# Substitutions in an antibody Fv directed at PqqD

The target is PqqD, a pyrroloquinoline quinone biosynthesis protein from Actinomycetes. The modelled site spans helices, strands and connecting loops, and combines hydrophobic surface with several acidic side chains.

Target sequence: MNTGHRVPRRVLGVRVRRVSGDLVIGIDTDALELTDVARLIYESADGRNRVADIVDIVAAAYDADPAEVSVDVREFLDDLAGRGVVEWAVEEPFR

Starting Fv: VH: QVQLVQSGAEVKKPGASVKVSCKASGYTFTLSEINWMRQAPGQGLEWMGWILVHDGKTTYADKFQGRVTFTLDTSISTAYMELSRLRSDDTAVYYCARARIIGVNAGGLLDIWGQGTLVTVSS VL: DVVMTQSPLSLPVTLGQPASISCRSSQSLLQEIGNTYLHWYLQKPGQSPQLLIYLVSNRASGVPDRFSGSGSGTDFTLKISRVEAEDVGVYYCMQILEEPYTFGQGTKLEIK

Numbering is sequential along each chain. Antibody residues are marked heavy or light, and all others belong to the target. Each design is compared with the parent sequence, the best one up to that point. All structures and effects are model predictions, untested by experiment.

(1) Light E32D shortens a CDR-L1 side chain that has no persistent target contact. In predicted binding, the variant is essentially unchanged. The aspartate also stays free of the target, which may explain the tolerance, although neighbouring light I33 now touches V24. The parent sequence is retained.

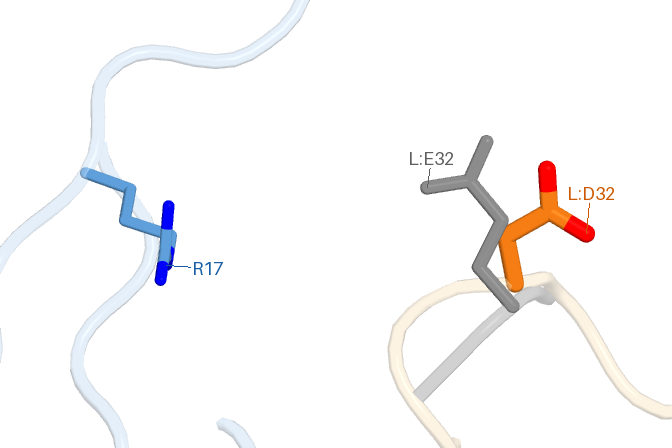
Light E32D is shown with target R17, with the old side chain in gray, the new one in orange and the target in blue. Throughout, dashed lines are the polar contacts of just the one model drawn; some don't hold up in repeat predictions, and the text doesn't count them.

(2) Heavy T28R/G103L replaces a CDR-H1 threonine that hydrogen-bonds to D72 and the E68 backbone, and a CDR-H3 glycine that grazes E33, L34, A38 and F76. The net prediction is much poorer binding. No reliable pose emerges. Lost hydrogen bonds or crowding at the glycine site could be responsible, but the effects are not separated.

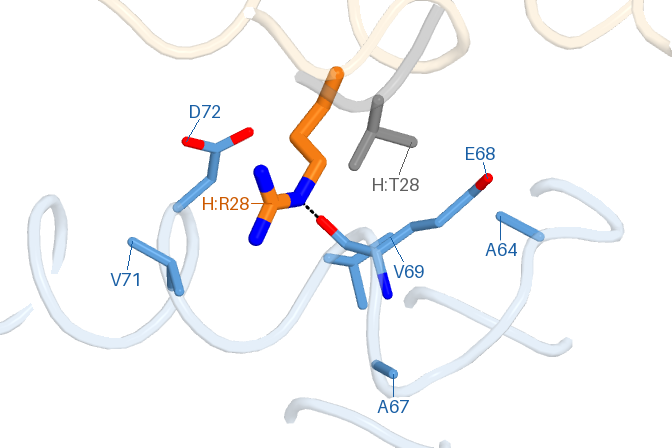
Heavy T28R is shown with target E68, V69 and D72.

(3) Heavy H54Y/N105D alters a CDR-H2 histidine resting on Y62 and a CDR-H3 asparagine that hydrogen-bonds to the backbone of A31 and E33. Its computed effect is to weaken binding greatly. The new contacts are uncertain. Aspartate cannot donate side-chain hydrogen bonds as asparagine does, though the larger tyrosine may also contribute.

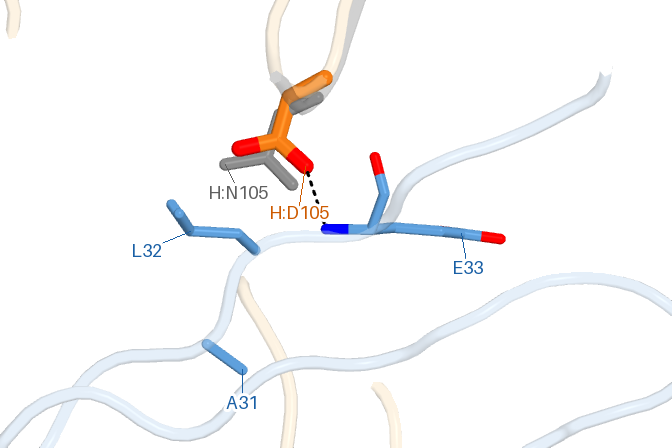
Heavy N105D is shown with target A31, L32 and E33.

(4) Heavy V104E places a carboxylate in CDR-H3 where valine lies against L32 and R83. Per the model, it probably impairs recognition severely. No dependable complex is obtained. The cost of burying a charge beside L32 plausibly outweighs any attraction to R83.

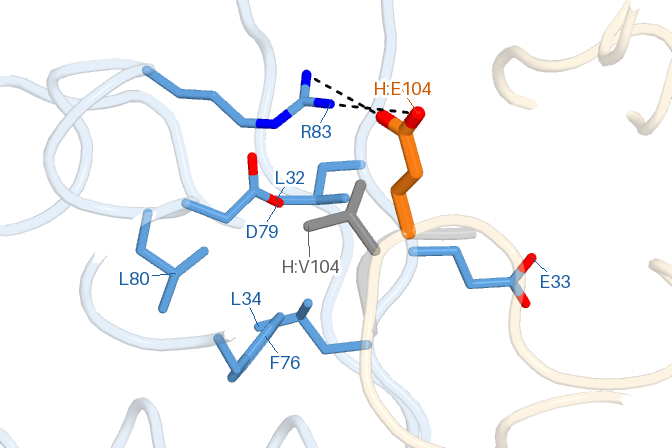
Heavy V104E is shown with target L32, L34, F76 and R83.

(5) Heavy R100H replaces a CDR-H3 arginine that forms salt bridges with D72 and E75. After this substitution, predicted affinity is lower. The pose is unresolved, but a shorter, mostly neutral histidine is unlikely to sustain those charge pairs.

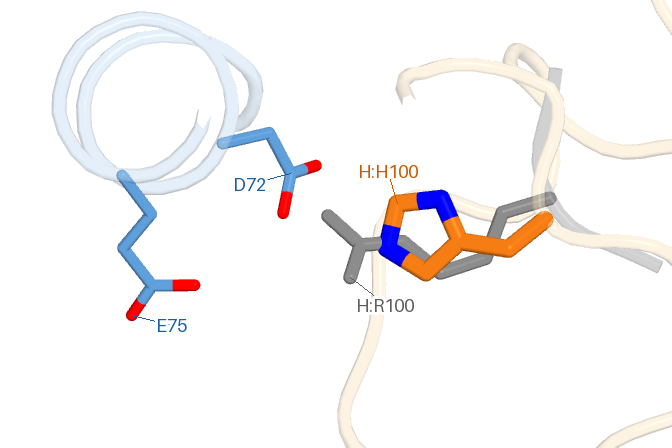
Heavy R100H is shown with target D72 and E75.

(6) Heavy L31K/light N35W changes a CDR-H1 leucine packed against Y62 and V69, and a CDR-L1 asparagine hydrogen-bonded to the A31 backbone. In modelled binding, the variant is strongly impaired. It cannot be placed reliably on the target. Charge on a hydrophobic patch and bulk beside the strand are both possible causes.

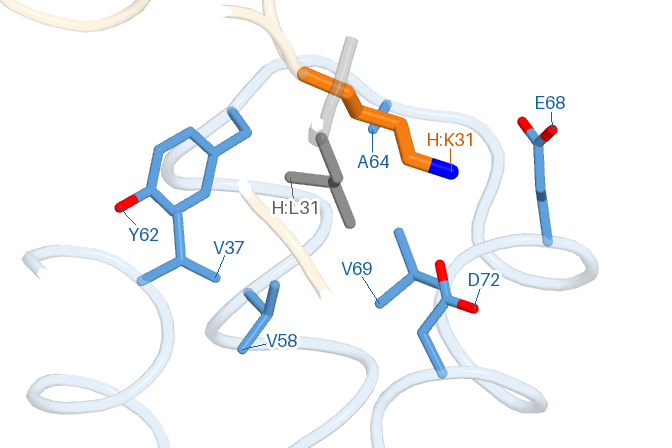
Heavy L31K is shown with target V37, Y62, V69 and D72.

(7) Light N35W alone replaces the same partner of the A31 backbone. The result is much poorer predicted binding, again without a trustworthy pose. The indole may be too large for a site that suits a small amide. This substitution could account for the loss in design 6, so the effect of heavy L31K remains unknown.

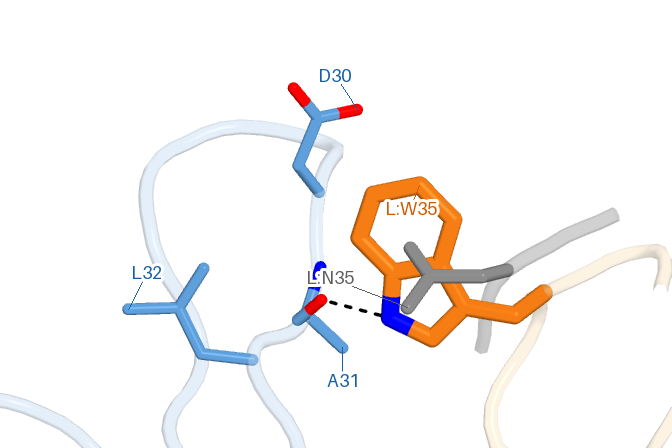
Light N35W is shown with target D30, A31 and L32.

(8) Heavy I101L/L109G modifies CDR-H3 at an isoleucine touching V37 and a leucine with no lasting target contact. The expected effect is to weaken binding. The bound geometry is uncertain. Altered branching may fit V37 less well, or glycine may loosen the loop. The starting Fv remains the parent sequence.

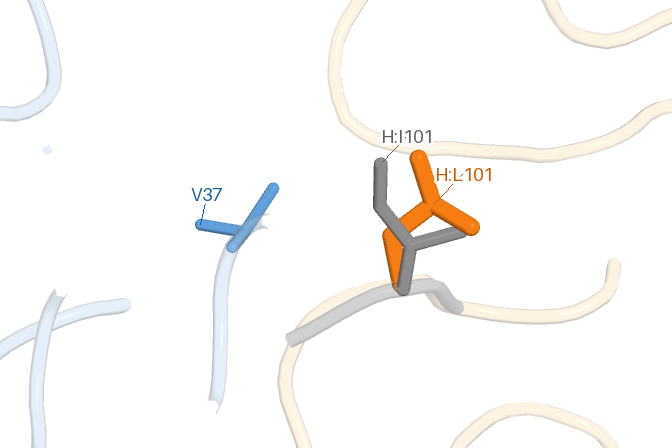
Heavy I101L is shown with target V37.

(9) Heavy T30K/L52K introduces lysines in CDR-H1, where threonine only brushes Y62 and A64, and in CDR-H2, where leucine scarcely reaches D36. Per the model, the pair probably enhances recognition greatly. Heavy K30 forms a salt bridge with D63 and a hydrogen bond to its backbone, while heavy K52 forms a salt bridge with D36. Packing also appears between heavy L31 and D72, heavy I101 and Y62, and light I33 and R17. Turning marginal contacts into charge pairs likely explains the gain, though neither lysine can be credited alone. This design becomes the parent sequence.

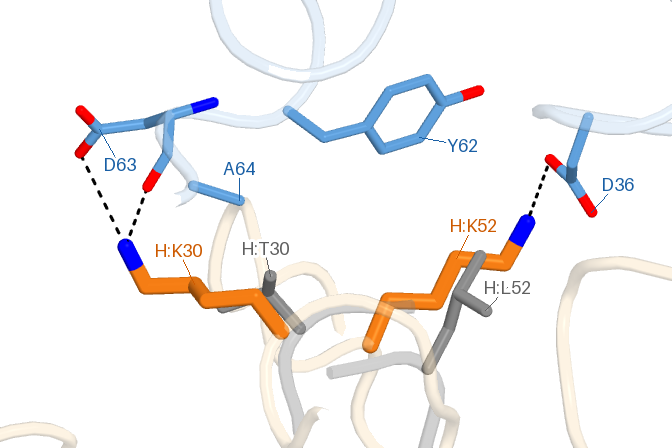
Heavy T30K/L52K is shown with target D36, Y62, D63 and A64.

(10) Heavy V104W enlarges a valine that now contacts L32, L34, F76 and R83. After this substitution, computed affinity is lower. Tryptophan keeps those partners, adds I25 and L80, and hydrogen-bonds to D79. However, heavy N105 loses its bond to the A31 backbone and light I33 leaves R17. The ring appears to gain local contact at the expense of the surrounding fit.

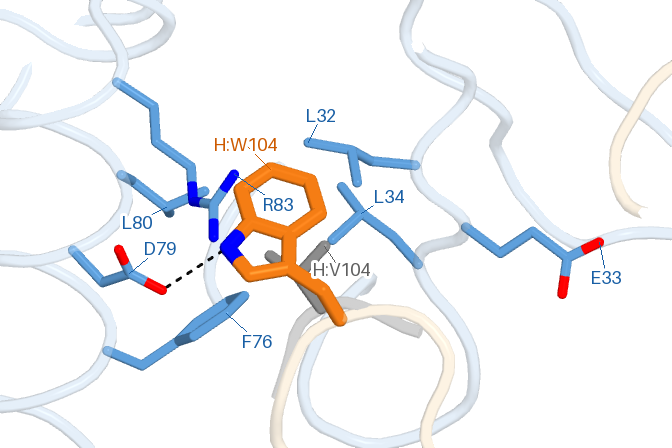
Heavy V104W is shown with target L32, F76, D79, L80 and R83.

(11) Light G34S adds a side chain in CDR-L1 where glycine lightly touches A31. In predicted binding, the variant is improved. Serine rests against V24, suggesting that it fills a small gap, and it may also restrain the loop. The substitution joins the parent sequence.

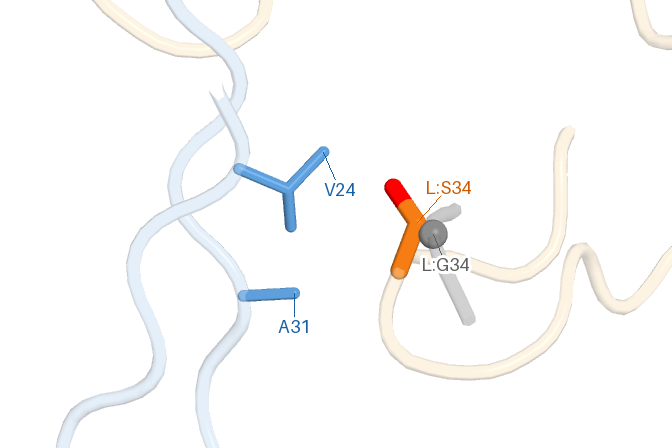
Light G34S is shown with target V24 and A31.

(12) Heavy T28N/V104D replaces the threonine that contacts E68 and hydrogen-bonds to D72, and the valine lying among L32, L34, F76 and R83. The overall prediction is much poorer binding. No credible pose is found. As in design 4, a carboxylate probably suits this largely hydrophobic patch badly, although heavy T28N may share responsibility.

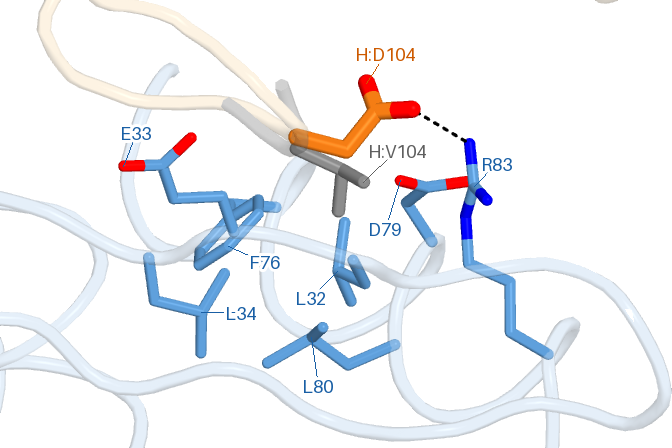
Heavy V104D is shown with target L32, L34, F76 and R83.

(13) Light S34D/N35D changes the serine against V24 and the adjacent asparagine, which only skims A31 in this parent sequence. The modelled effect is to weaken binding sharply. New contacts cannot be assigned with confidence. Neighbouring carboxylates may repel each other and the acidic stretch around D30 and E33.

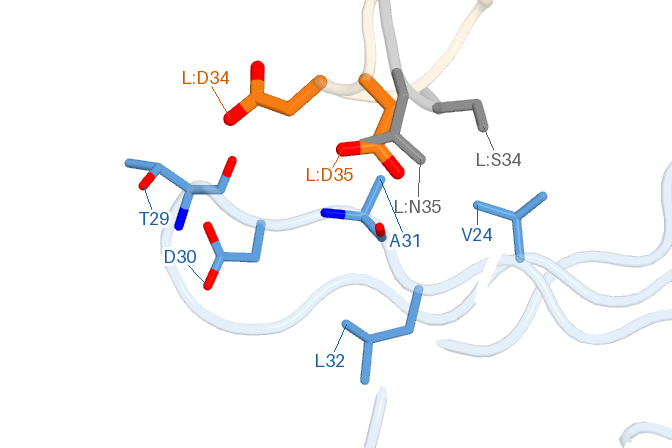
Light S34D/N35D, overlaid on the parent's pose, is shown with target V24, D30 and A31.

(14) Heavy H54L exchanges the histidine against Y62 for an aliphatic residue. Per the model, it probably impairs recognition. Leucine still meets Y62, but the heavy T28 hydrogen bond to D72, the heavy K30 salt bridge with D63 and the heavy V104 contact with F76 disappear. The flat, polar imidazole may help position the heavy chain in a way that leucine cannot.

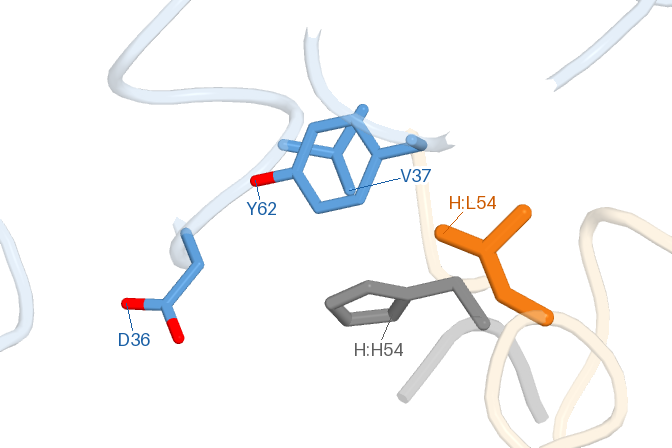
Heavy H54L is shown with target D36, V37 and Y62.

(15) Light Y37H replaces a CDR-L1 tyrosine that hydrogen-bonds to E33. After this substitution, predicted affinity is higher. Histidine preserves the bond, and light N35 gains packing and hydrogen bonds with E33, although light S34 loses contact with V24. The smaller ring probably lets the loop settle closer to E33. The substitution is kept.

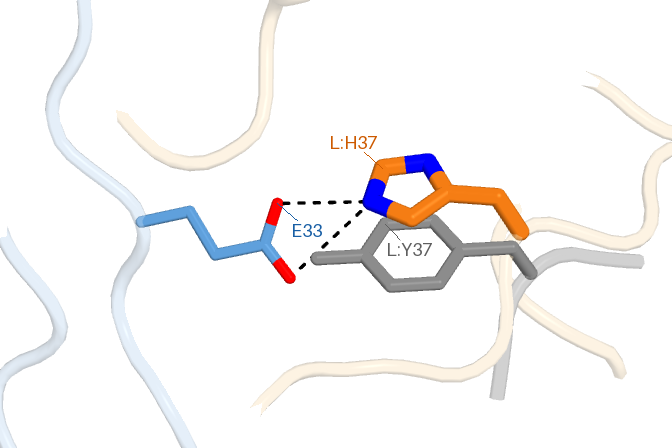
Light Y37H is shown with target E33.

The best design overall is design 15, which combines heavy T30K/L52K with light G34S/Y37H. Its interface is modelled with confidence, and its predicted binding is far better than that of the starting Fv.

Final Fv: VH: QVQLVQSGAEVKKPGASVKVSCKASGYTFKLSEINWMRQAPGQGLEWMGWIKVHDGKTTYADKFQGRVTFTLDTSISTAYMELSRLRSDDTAVYYCARARIIGVNAGGLLDIWGQGTLVTVSS VL: DVVMTQSPLSLPVTLGQPASISCRSSQSLLQEISNTHLHWYLQKPGQSPQLLIYLVSNRASGVPDRFSGSGSGTDFTLKISRVEAEDVGVYYCMQILEEPYTFGQGTKLEIK

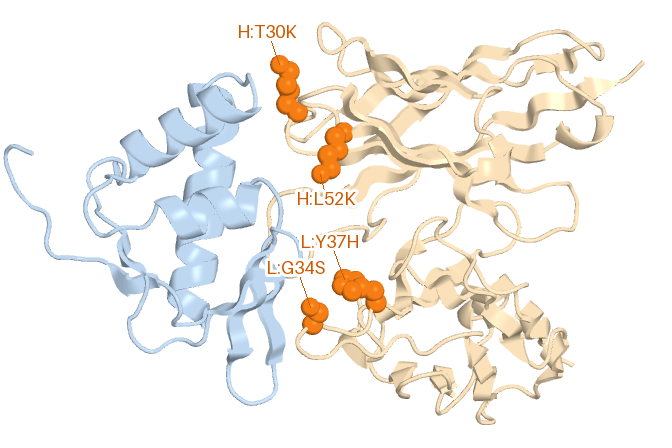
The final complex is shown with the target in pale blue, the Fv in pale orange and side chains that differ from the start as orange spheres.

For this target, the predictions favor a hydrophobic centre with polar and basic partners around it. Aliphatic heavy I101, I102 and V104 together cover L32, V37, I41 and F76, while heavy L31 and H54 meet Y62. Lysines at heavy 30 and 52 complement D63 and D36, and heavy T28 hydrogen-bonds to D72. Arginine is preferred to histidine at heavy 100, although its initial salt bridges are not among the final contacts. The strand from A31 to E33 is best matched by modestly sized hydrogen-bonding residues, namely heavy N105, light N35 and light H37, with serine preferred to glycine nearby at light 34.

The predictions argue against acidic or very bulky residues at heavy 104, tryptophan at light 35, paired aspartates at light 34 and 35, and leucine at heavy 54. They favor added contact where it leaves the neighbouring hydrogen bonds and salt bridges intact.